Scientist: The target is an NTF2 fold immunity protein domain-containing protein from Acidovorax.

Target sequence: MRRPLLILLASLGLGRAVAAAPDEDALRALVHSFIADYEAWNDTAQRQSDKAPLRSKAAQDAMEAAERAYAQLIGTYCPPGYRHQGISFGSEAMHRTADEKILGVDTKGRSSVVRTRLAQFSSGVDISSQYEYHFEKAQGGRWYLVRLLVLVGKEKLEAL

Starting minibinder: MKELSKDYYLIEGHNFRVEVFEDDDDVQYAIIHITDPDGDETVLHVPRRDAFLTIQRYIRNYNQ

Predicted structure:
């Protein structure tokens, strides 16, 4: 009876599954937490701006507070010294926990791309977006979000 | 008339508030409220499809 080979193959399979999980699990967790933090930031910023009268100091203060909060969000995920150029927020967050799903993770050495799809319909038309979250692994083993792209037709546009 | 969205932008020191509406004929337009870095206010009315181009052109013209 030839059982030793089958047992060895099963043992090797278990070892490989454990070895493959840590980076992919960490990247999925980073993307999930980013989506949640972004949605919370967008909705808070939108509520504060909606309360402010047009052409008021309160409207300017709300925008400045939104920018400071976004800078903190960037500081949580992006490398030190990363500089966003501007902000946008509004009625519908561009990342939403209920609607954005991870499609896959593609890691090559110290670089990784996590792809997502944000489900969205407008007047019965599917206008869903796809994103690419580009991560780089720092010397200490931490993954940093270095780029976020949205796919528009055949082009990719900066989304951070 | 029905408001579809209200969105806010901070770009190169400009505050934009963009309100998108749909009229009874299903035509969509945007009202863009702009505060430039000097604090000057402008209101523009454009077709929805032109809103982003209008914002880009406004900033470019301000920098001239």
């Amino acid at each position: 009876m030839r059982r030793p080979l089958l047992i060895l193959l099963a043992s090797l399979g278990l070892g490989r599954a454990v070895a493959a999980a840590p980076d992919e699990d960490a990247l999925r967790a980073l993307v999930h937490s980013f989506i949640a933090d972004y949605e919370a930031w967008n909705d808070t910023a939108q509520r504060q701006s909606d309360k402010a009268p047009l052409r008021s100091k309160a409207a300017q203060d709300a925008m400045e507070a939104a920018e400071r909060a976004y800078a903190q969000l960037i500081g949580t995920y992006c490398p030190p010294g990363y500089r966003h150029q501007g902000i946008s927020f509004g009625s519908e967050a561009m990342h939403r926990t209920a609607d954005e799903k991870i499609l896959g993770v593609d890691t090559k050495g110290r670089s990784s791309v996590v792809r997502t799809r944000l489900a969205q319909f407008s007047s019965g038309v599917d206008i869903s977006s796809q994103y690419e979250y580009h991560f780089e692994k720092a010397q200490g083993g931490r993954w940093y979000l270095v780029r976020l792209l949205v796919l528009v037709g055949k082009e990719k546009l900066e989304a951070l | 008339m029905k408001e579809l969205s209200k969105d806010y932008y901070l770009i190169e020191g400009h505050n934009f508030r963009v309100e998108v509406f749909e009229d009874d004929d299903d035509v969509q337009y945007a009202i863009i409220h702009i505060t430039d870095p000097d604090g000057d206010e402008t209101v523009l009315h454009v077709p929805r499809r032109d809103a982003f181009l209008t914002i880009q052109r406004y900033i470019r013209n301000y920098n001239q």

Colleague: All the structures and binding outcomes we discuss are computed by a prediction model, not measured.

Scientist: What happens with K6R, N15D and V43A in the binder?

Colleague: That mutant ranks far lower, with no reliable bound structure. In the starting design, binder Lys6 hydrogen-bonds through its backbone to target Ser91, Asn15 rests on target Met63, and Val43 grazes target Arg55. A charge beside the greasy Met63 may be unwelcome, but the changes can't be separated.

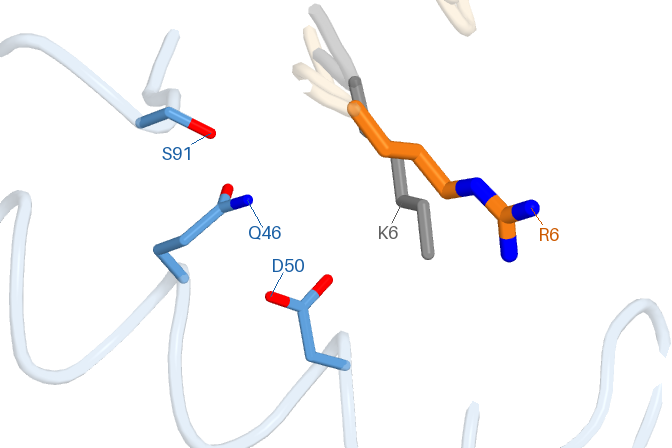
K6R near target Gln46, Asp50 and Ser91, with the old side chain gray, the new one orange and target residues blue. Only one of the repeated predictions is pictured each time, with dashes for its possible hydrogen bonds; only those that persist from model to model count as bonds in the text.

Scientist: And N15M, V20A and E41V?

Colleague: They are predicted to improve binding, making this mutant the current lead. On the binder's second strand, Met15 reaches target Gln60 as well as Met63, and its flexible, nonpolar chain plausibly suits that helix surface. Val41 lies against target Arg55 as the glutamate did, while position 20 makes no lasting contact either way.

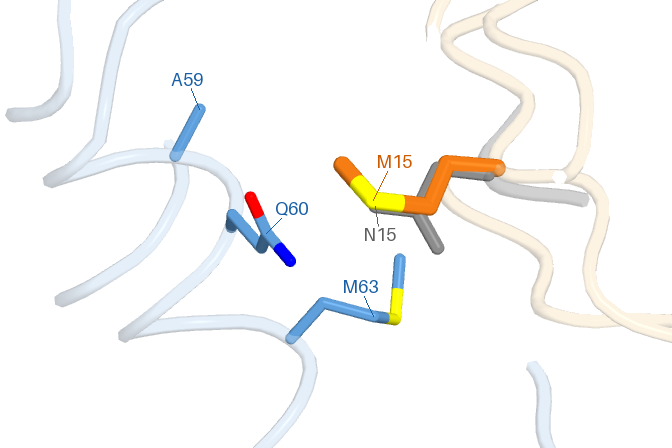
N15M beside target Ala59, Gln60 and Met63.

Scientist: How about Y8R, M15I and H33E?

Colleague: The ranking falls far lower, and the binder finds no dependable placement. In the current lead, Tyr8 lies against target Ser49 and Phe89 and hydrogen-bonds to Asp50, while His33 touches target Leu54. With Met15 also replaced, several contact sites change at once, so none can be singled out.

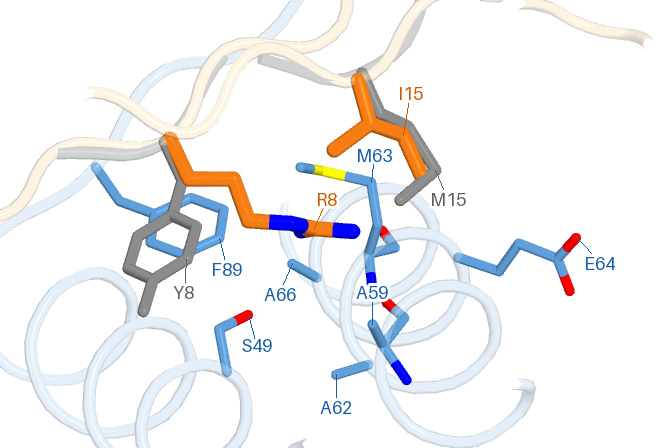
Y8R and M15I overlaid on the earlier pose, near target Ser49, Met63 and Phe89.

Scientist: What do K6Q, Y9F and V41E do?

Colleague: They are predicted to impair binding. Yet binder Gln6 keeps the backbone bonds to target Ser91, Phe9 sits on target Ser88 as the tyrosine did, and Glu41 still meets target Arg55. The contacts don't explain the drop.

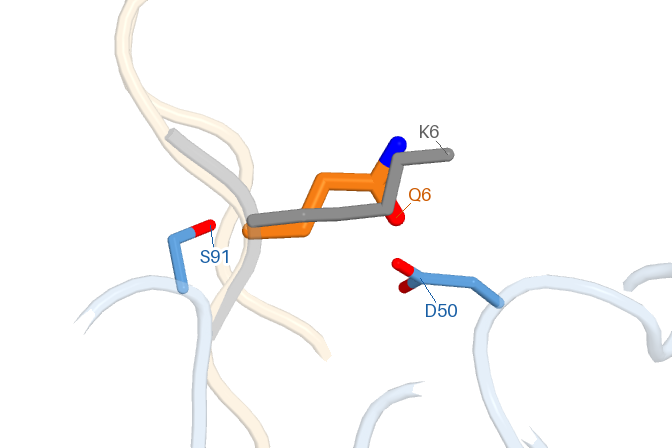
K6Q beside target Asp50 and Ser91.

Scientist: Suppose we take K6E, M15E and R17N.

Colleague: That ranks far lower, without a trustworthy complex. Binder Met15 gives up its nonpolar chain beside target Met63, and Arg17, which leans on target Leu54, is shortened. The changes also make the binder more negative near a target surface bearing Asp50 and Glu67, which may contribute.

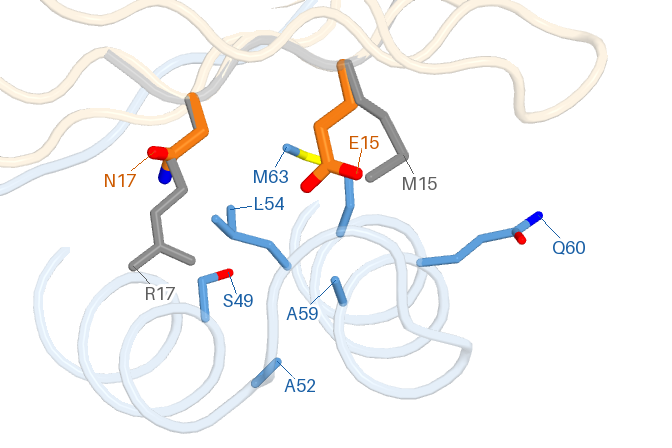
M15E and R17N overlaid on the earlier pose, near target Leu54, Gln60 and Met63.

Scientist: And K6L, Y8D, Y9S and H33Y?

Colleague: Predicted binding is greatly impaired, and the docking is uncertain. The binder's first strand normally pairs with the target strand running through Ile87 and Phe89. Shrinking both tyrosines probably strips packing from that pairing, and binder Asp8 could repel target Asp50.

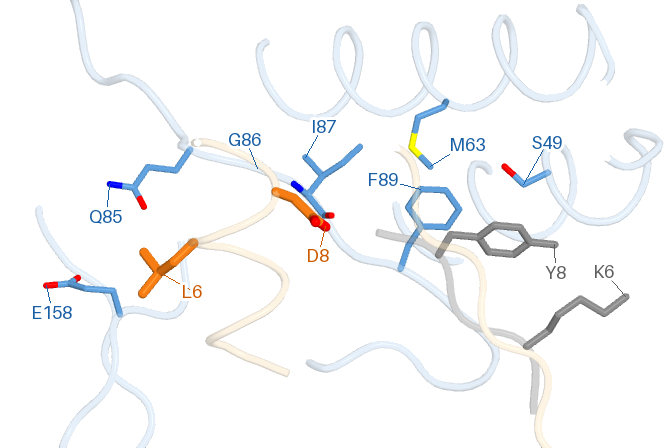
Y8D and K6L overlaid on the earlier pose, with target Ser49, Met63, Ile87 and Phe89.

Scientist: What about S5A, D7A, Y8A and V41N?

Colleague: This mutant ranks far lower, again with no convincing bound arrangement. Alanine can't supply binder Asp7's side-chain hydrogen bond to the backbone of target Ser91, or Tyr8's to target Asp50. Those losses seem likelier causes than changing Ser5, which only brushes Ser91, though Asn41 could matter too.

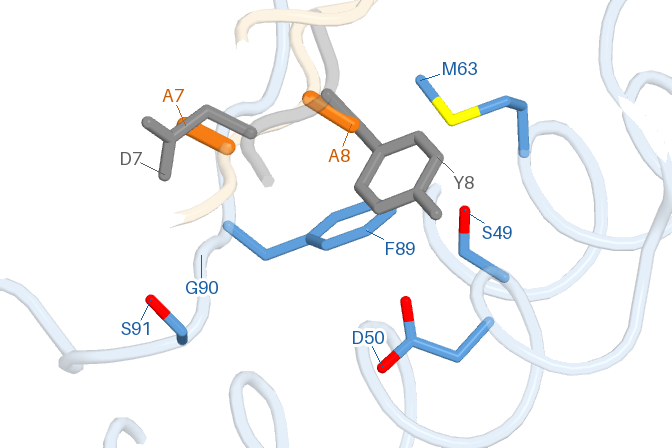
Y8A and D7A near target Asp50, Phe89 and Ser91.

Scientist: How do K6N, L10I and R17W fare?

Colleague: They rank far lower, and no binding mode stands out. In the current lead, binder Leu10 nestles against target Met63, Glu67 and Ile87 and pairs with the Ile87 backbone. Isoleucine branches closer to the main chain and may fit less well, while Trp17 could crowd target Leu54.

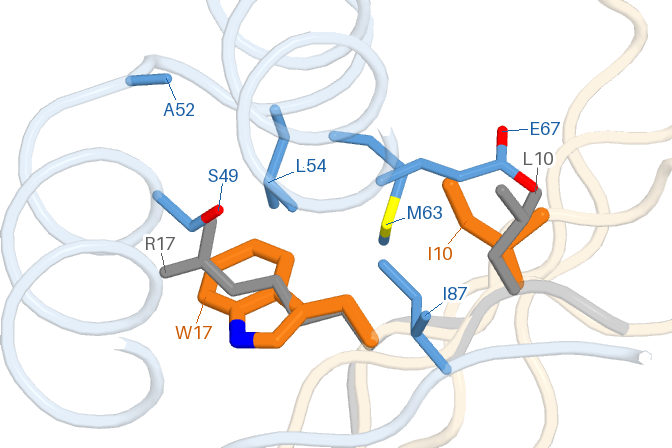
L10I and R17W overlaid on the earlier pose, near target Leu54, Met63, Glu67 and Ile87.

Scientist: Take M15T, H33I, V41E and Q64R.

Colleague: Together they are predicted to impair binding greatly. Binder Thr15 loses target Gln60 and scarcely reaches Met63, Ile33 leaves target Leu54, and Tyr8 loses its bond to the backbone of target Asp50. Glu41 gains a salt bridge with target Arg55, apparently too little to compensate. Arg64 stays off the interface.

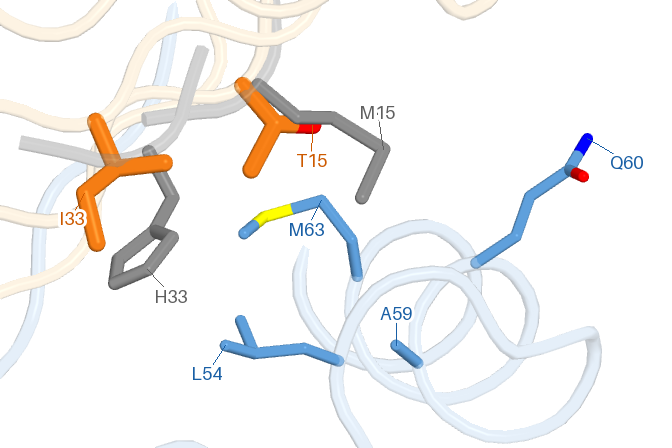
M15T and H33I beside target Leu54, Gln60 and Met63.

Scientist: What comes of D7E, L10R and R17L?

Colleague: The mutant ranks far lower. Binder Arg10 keeps the pairing with target Ile87 and adds a salt bridge to Glu67, but Glu7 loses the bond to target Ser91. Leu17 hardly touches target Leu54, His33 slips off it, and Tyr8 loses the Asp50 backbone bond. One new charge pair seems not to offset such widespread loosening.

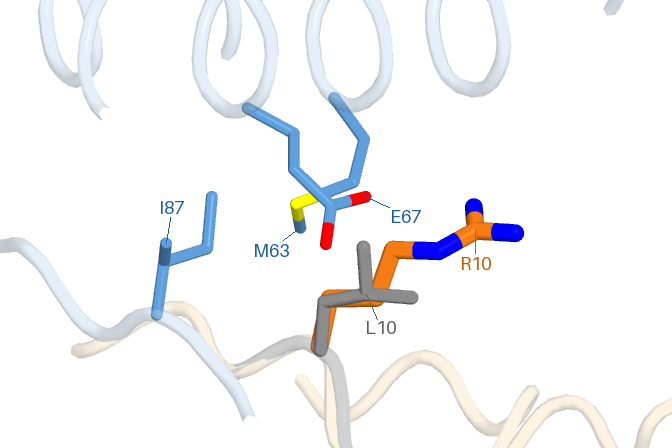
L10R beside target Met63, Glu67 and Ile87.

Scientist: And M15T and H33I with N63G?

Colleague: That also ranks far lower. Binder Ile33 does touch target Leu54 here, Tyr8 picks up target Met63, and Gly63 makes no steady contact. Thr15 again misses target Gln60 and only skims Met63. That recurring loss suggests threonine is too short, although H33I accompanies it both times.

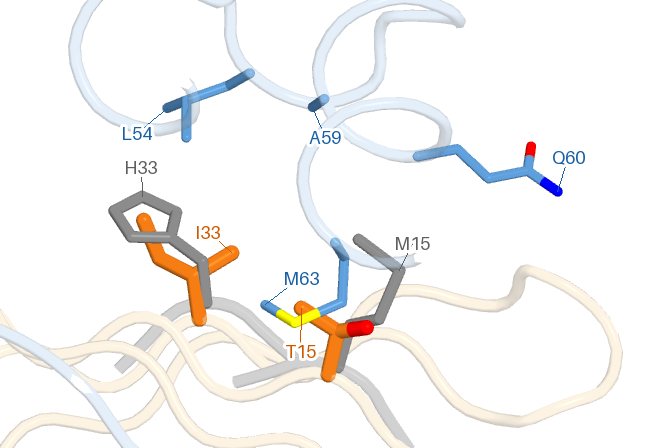
M15T and H33I with target Leu54, Ala59, Gln60 and Met63.

Scientist: What about K6R, L10F and V41I?

Colleague: They are predicted to impair binding severely. Binder Phe10 still touches target Ile87 but loses the backbone pairing there, along with Met63 and Glu67. Arg6 loses its bonds to target Ser91 and Ile41 leaves target Arg55, though Tyr8 gains Met63. The strand seems to loosen at both ends, perhaps because the ring doesn't fit leucine's place.

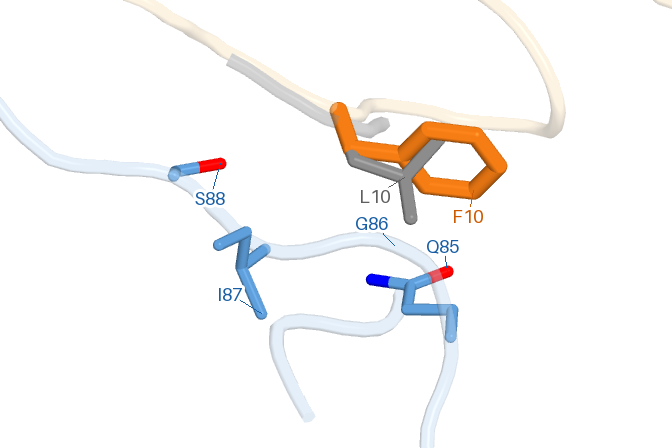
L10F near target Gly86, Ile87 and Ser88, with the old binder overlaid on the new pose.

Scientist: How does K6N do with Y9L, R17M and H33L?

Colleague: It ranks lower. Binder Asn6 keeps target Ser91 and adds hydrogen bonds to Gln46 and Asp50, and Met15 gains target Ala59. Leu9 and Met17 preserve their positions' packing. However, Leu33 barely reaches target Leu54, and Asp7 and Tyr8 lose their bonds to the target backbone, which may outweigh the gains.

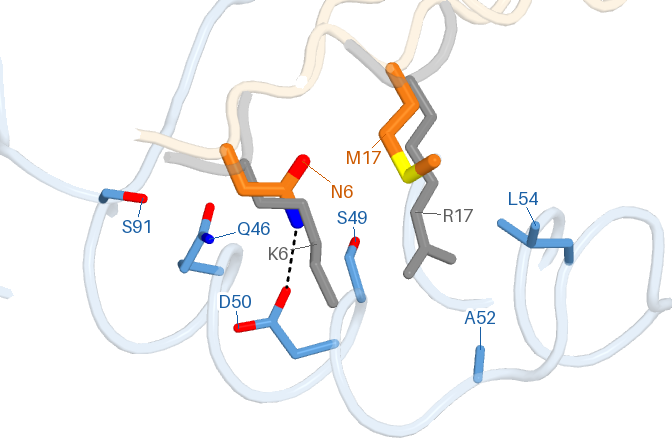
K6N and R17M near target Gln46, Asp50, Leu54 and Ser91.

Scientist: And Y9R, L10F and M15F?

Colleague: The result ranks far lower, with no credible docked structure. Binder positions 10 and 15 both border target Met63, so a rigid ring at each may overcrowd it. Arg9 also replaces the ring lying on target Ser88.

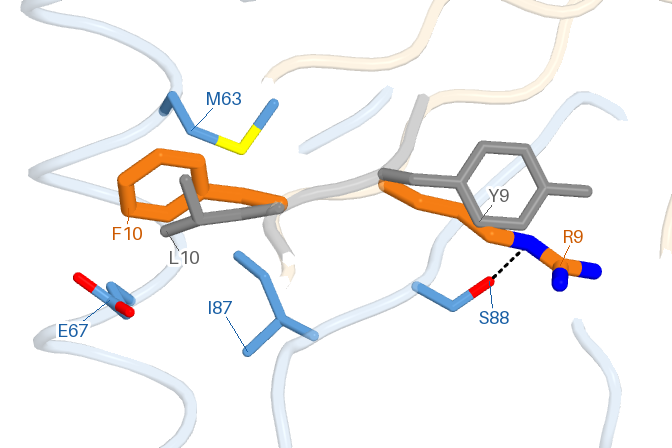
L10F and Y9R near target Met63, Glu67, Ile87 and Ser88.

Scientist: What happens with Q28E, H33D and V43T?

Colleague: This mutant ranks higher and becomes the current lead. Binder Asp33 keeps histidine's contact with target Leu54 and adds a salt bridge to Arg55. Thr43 hydrogen-bonds to that same arginine, which valine only grazed. Giving this positive loop residue polar partners plausibly outweighs Tyr8 losing its bond to the backbone of target Asp50. Glu28 has no steady contact.

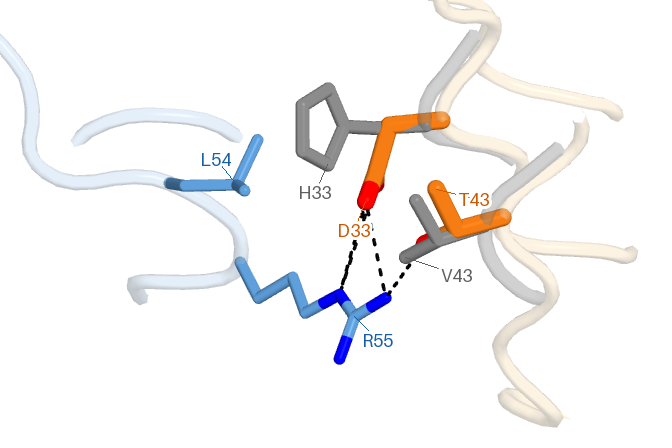
H33D and V43T beside target Leu54 and Arg55.

Scientist: From there, what do Y9W, L10I and R17F do?

Colleague: They greatly impair predicted binding. Binder Trp9 and Phe17 keep their positions' contacts, but Ile10 loses target Glu67. Elsewhere, Met15 leaves target Gln60, Asp33 leaves Leu54, and Thr43 drops its bond to Arg55. Binder Glu22 and Glu28 now bond to target Ser123 and Ser122, suggesting that the binder shifts to a poorer fit.

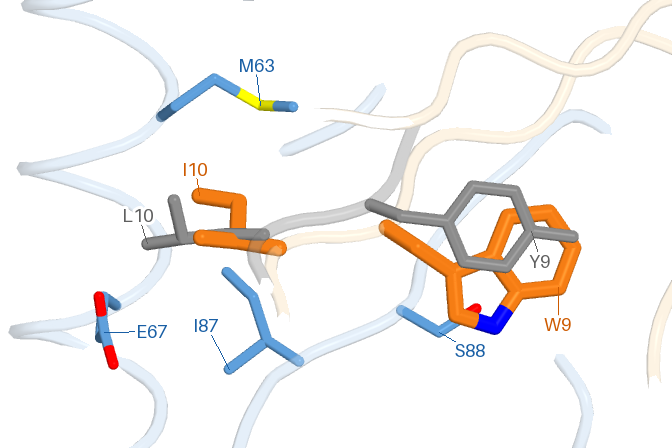
L10I and Y9W beside target Met63, Glu67, Ile87 and Ser88.

Scientist: And Y8R, R17Q, D26G and T42A?

Colleague: They are predicted to improve binding, so this is now the current lead. Binder Arg8 keeps tyrosine's packing on target Ser49 and Phe89 and its backbone pairing, while adding a salt bridge to Asp50 and a hydrogen bond to Gln46. Lys6 now engages both of those residues too. Gln17 stays on target Leu54, Ala42's backbone bonds to target Arg55, and Gly26 makes no lasting contact.

Scientist: But Y8R ranks far lower alongside M15I and H33E.

Colleague: Yes, so the accompanying residues matter. Arginine's long stem and positive tip appear to suit this site, but no mutant tests it alone.

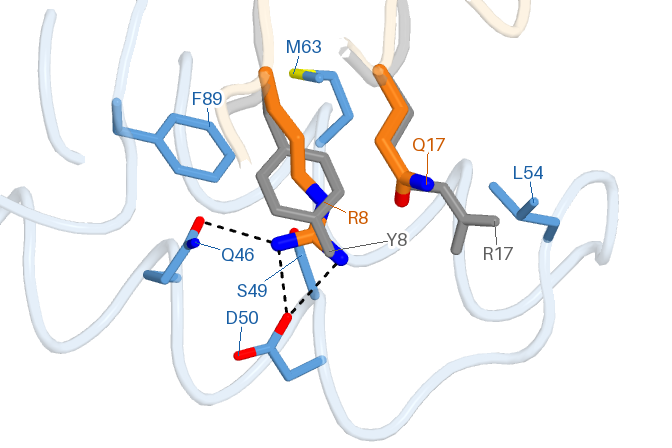
Y8R and R17Q near target Gln46, Asp50, Leu54 and Phe89.

Scientist: What about K6P, L10R and D33G?

Colleague: That mutant ranks far lower and has no reliable pose. Proline lacks the backbone hydrogen that strand pairing uses, and can't replace binder Lys6's salt bridge to target Asp50. Gly33 can't bridge to target Arg55, and Arg10 puts a charge beside target Met63 and Ile87. Any of these could contribute.

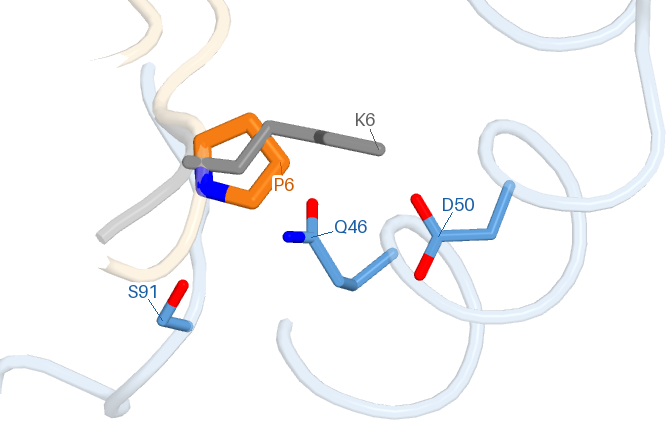
K6P overlaid on the earlier pose, near target Gln46, Asp50 and Ser91.

Scientist: Which design is best overall?

Colleague: The current lead, which ranks far higher than the start and has a confidently predicted interface. It carries N15M, V20A and E41V, then Q28E, H33D and V43T, then Y8R, R17Q, D26G and T42A.

Final sequence: MKELSKDRYLIEGHMFQVEAFEDDDGVEYAIIDITDPDGDVATLHVPRRDAFLTIQRYIRNYNQ

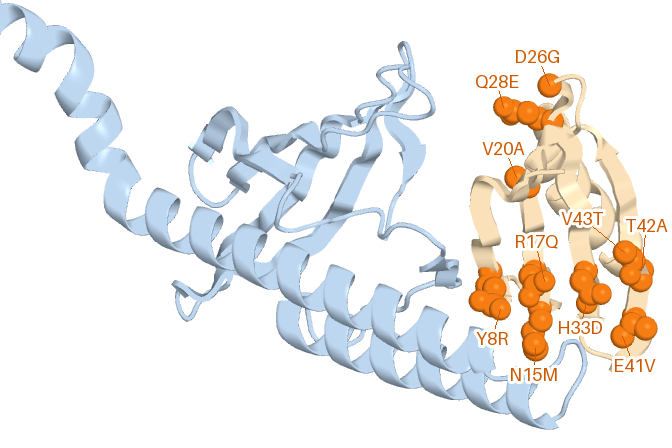
The final complex, with the target pale blue, the binder pale orange and side chains that differ from the start as orange spheres.

Scientist: So what does this target want from a binder?

Colleague: The predictions favor a strand whose positions 6, 8 and 10 pair with the backbone of target Ser91, Phe89 and Ile87. Along it, they favor positive Lys6 and Arg8 facing target Asp50, Asp7 bonding to Ser91, Tyr9 over Ser88, and Leu10 against Met63, Glu67 and Ile87.

Beside that strand, they favor flexible, nonpolar Met15 on target Gln60 and Met63, and Gln17 on Leu54. Around target Arg55, they favor acidic Asp33, a hydroxyl from Thr43, packing from Val41 and a backbone bond from Ala42.

They disfavor replacing binder Lys6 or Leu10, putting short or acidic side chains at positions 8 and 15, and trading established packing or hydrogen bonds for a lone salt bridge. Since every mutant combines several changes, these preferences for individual residues remain inferences.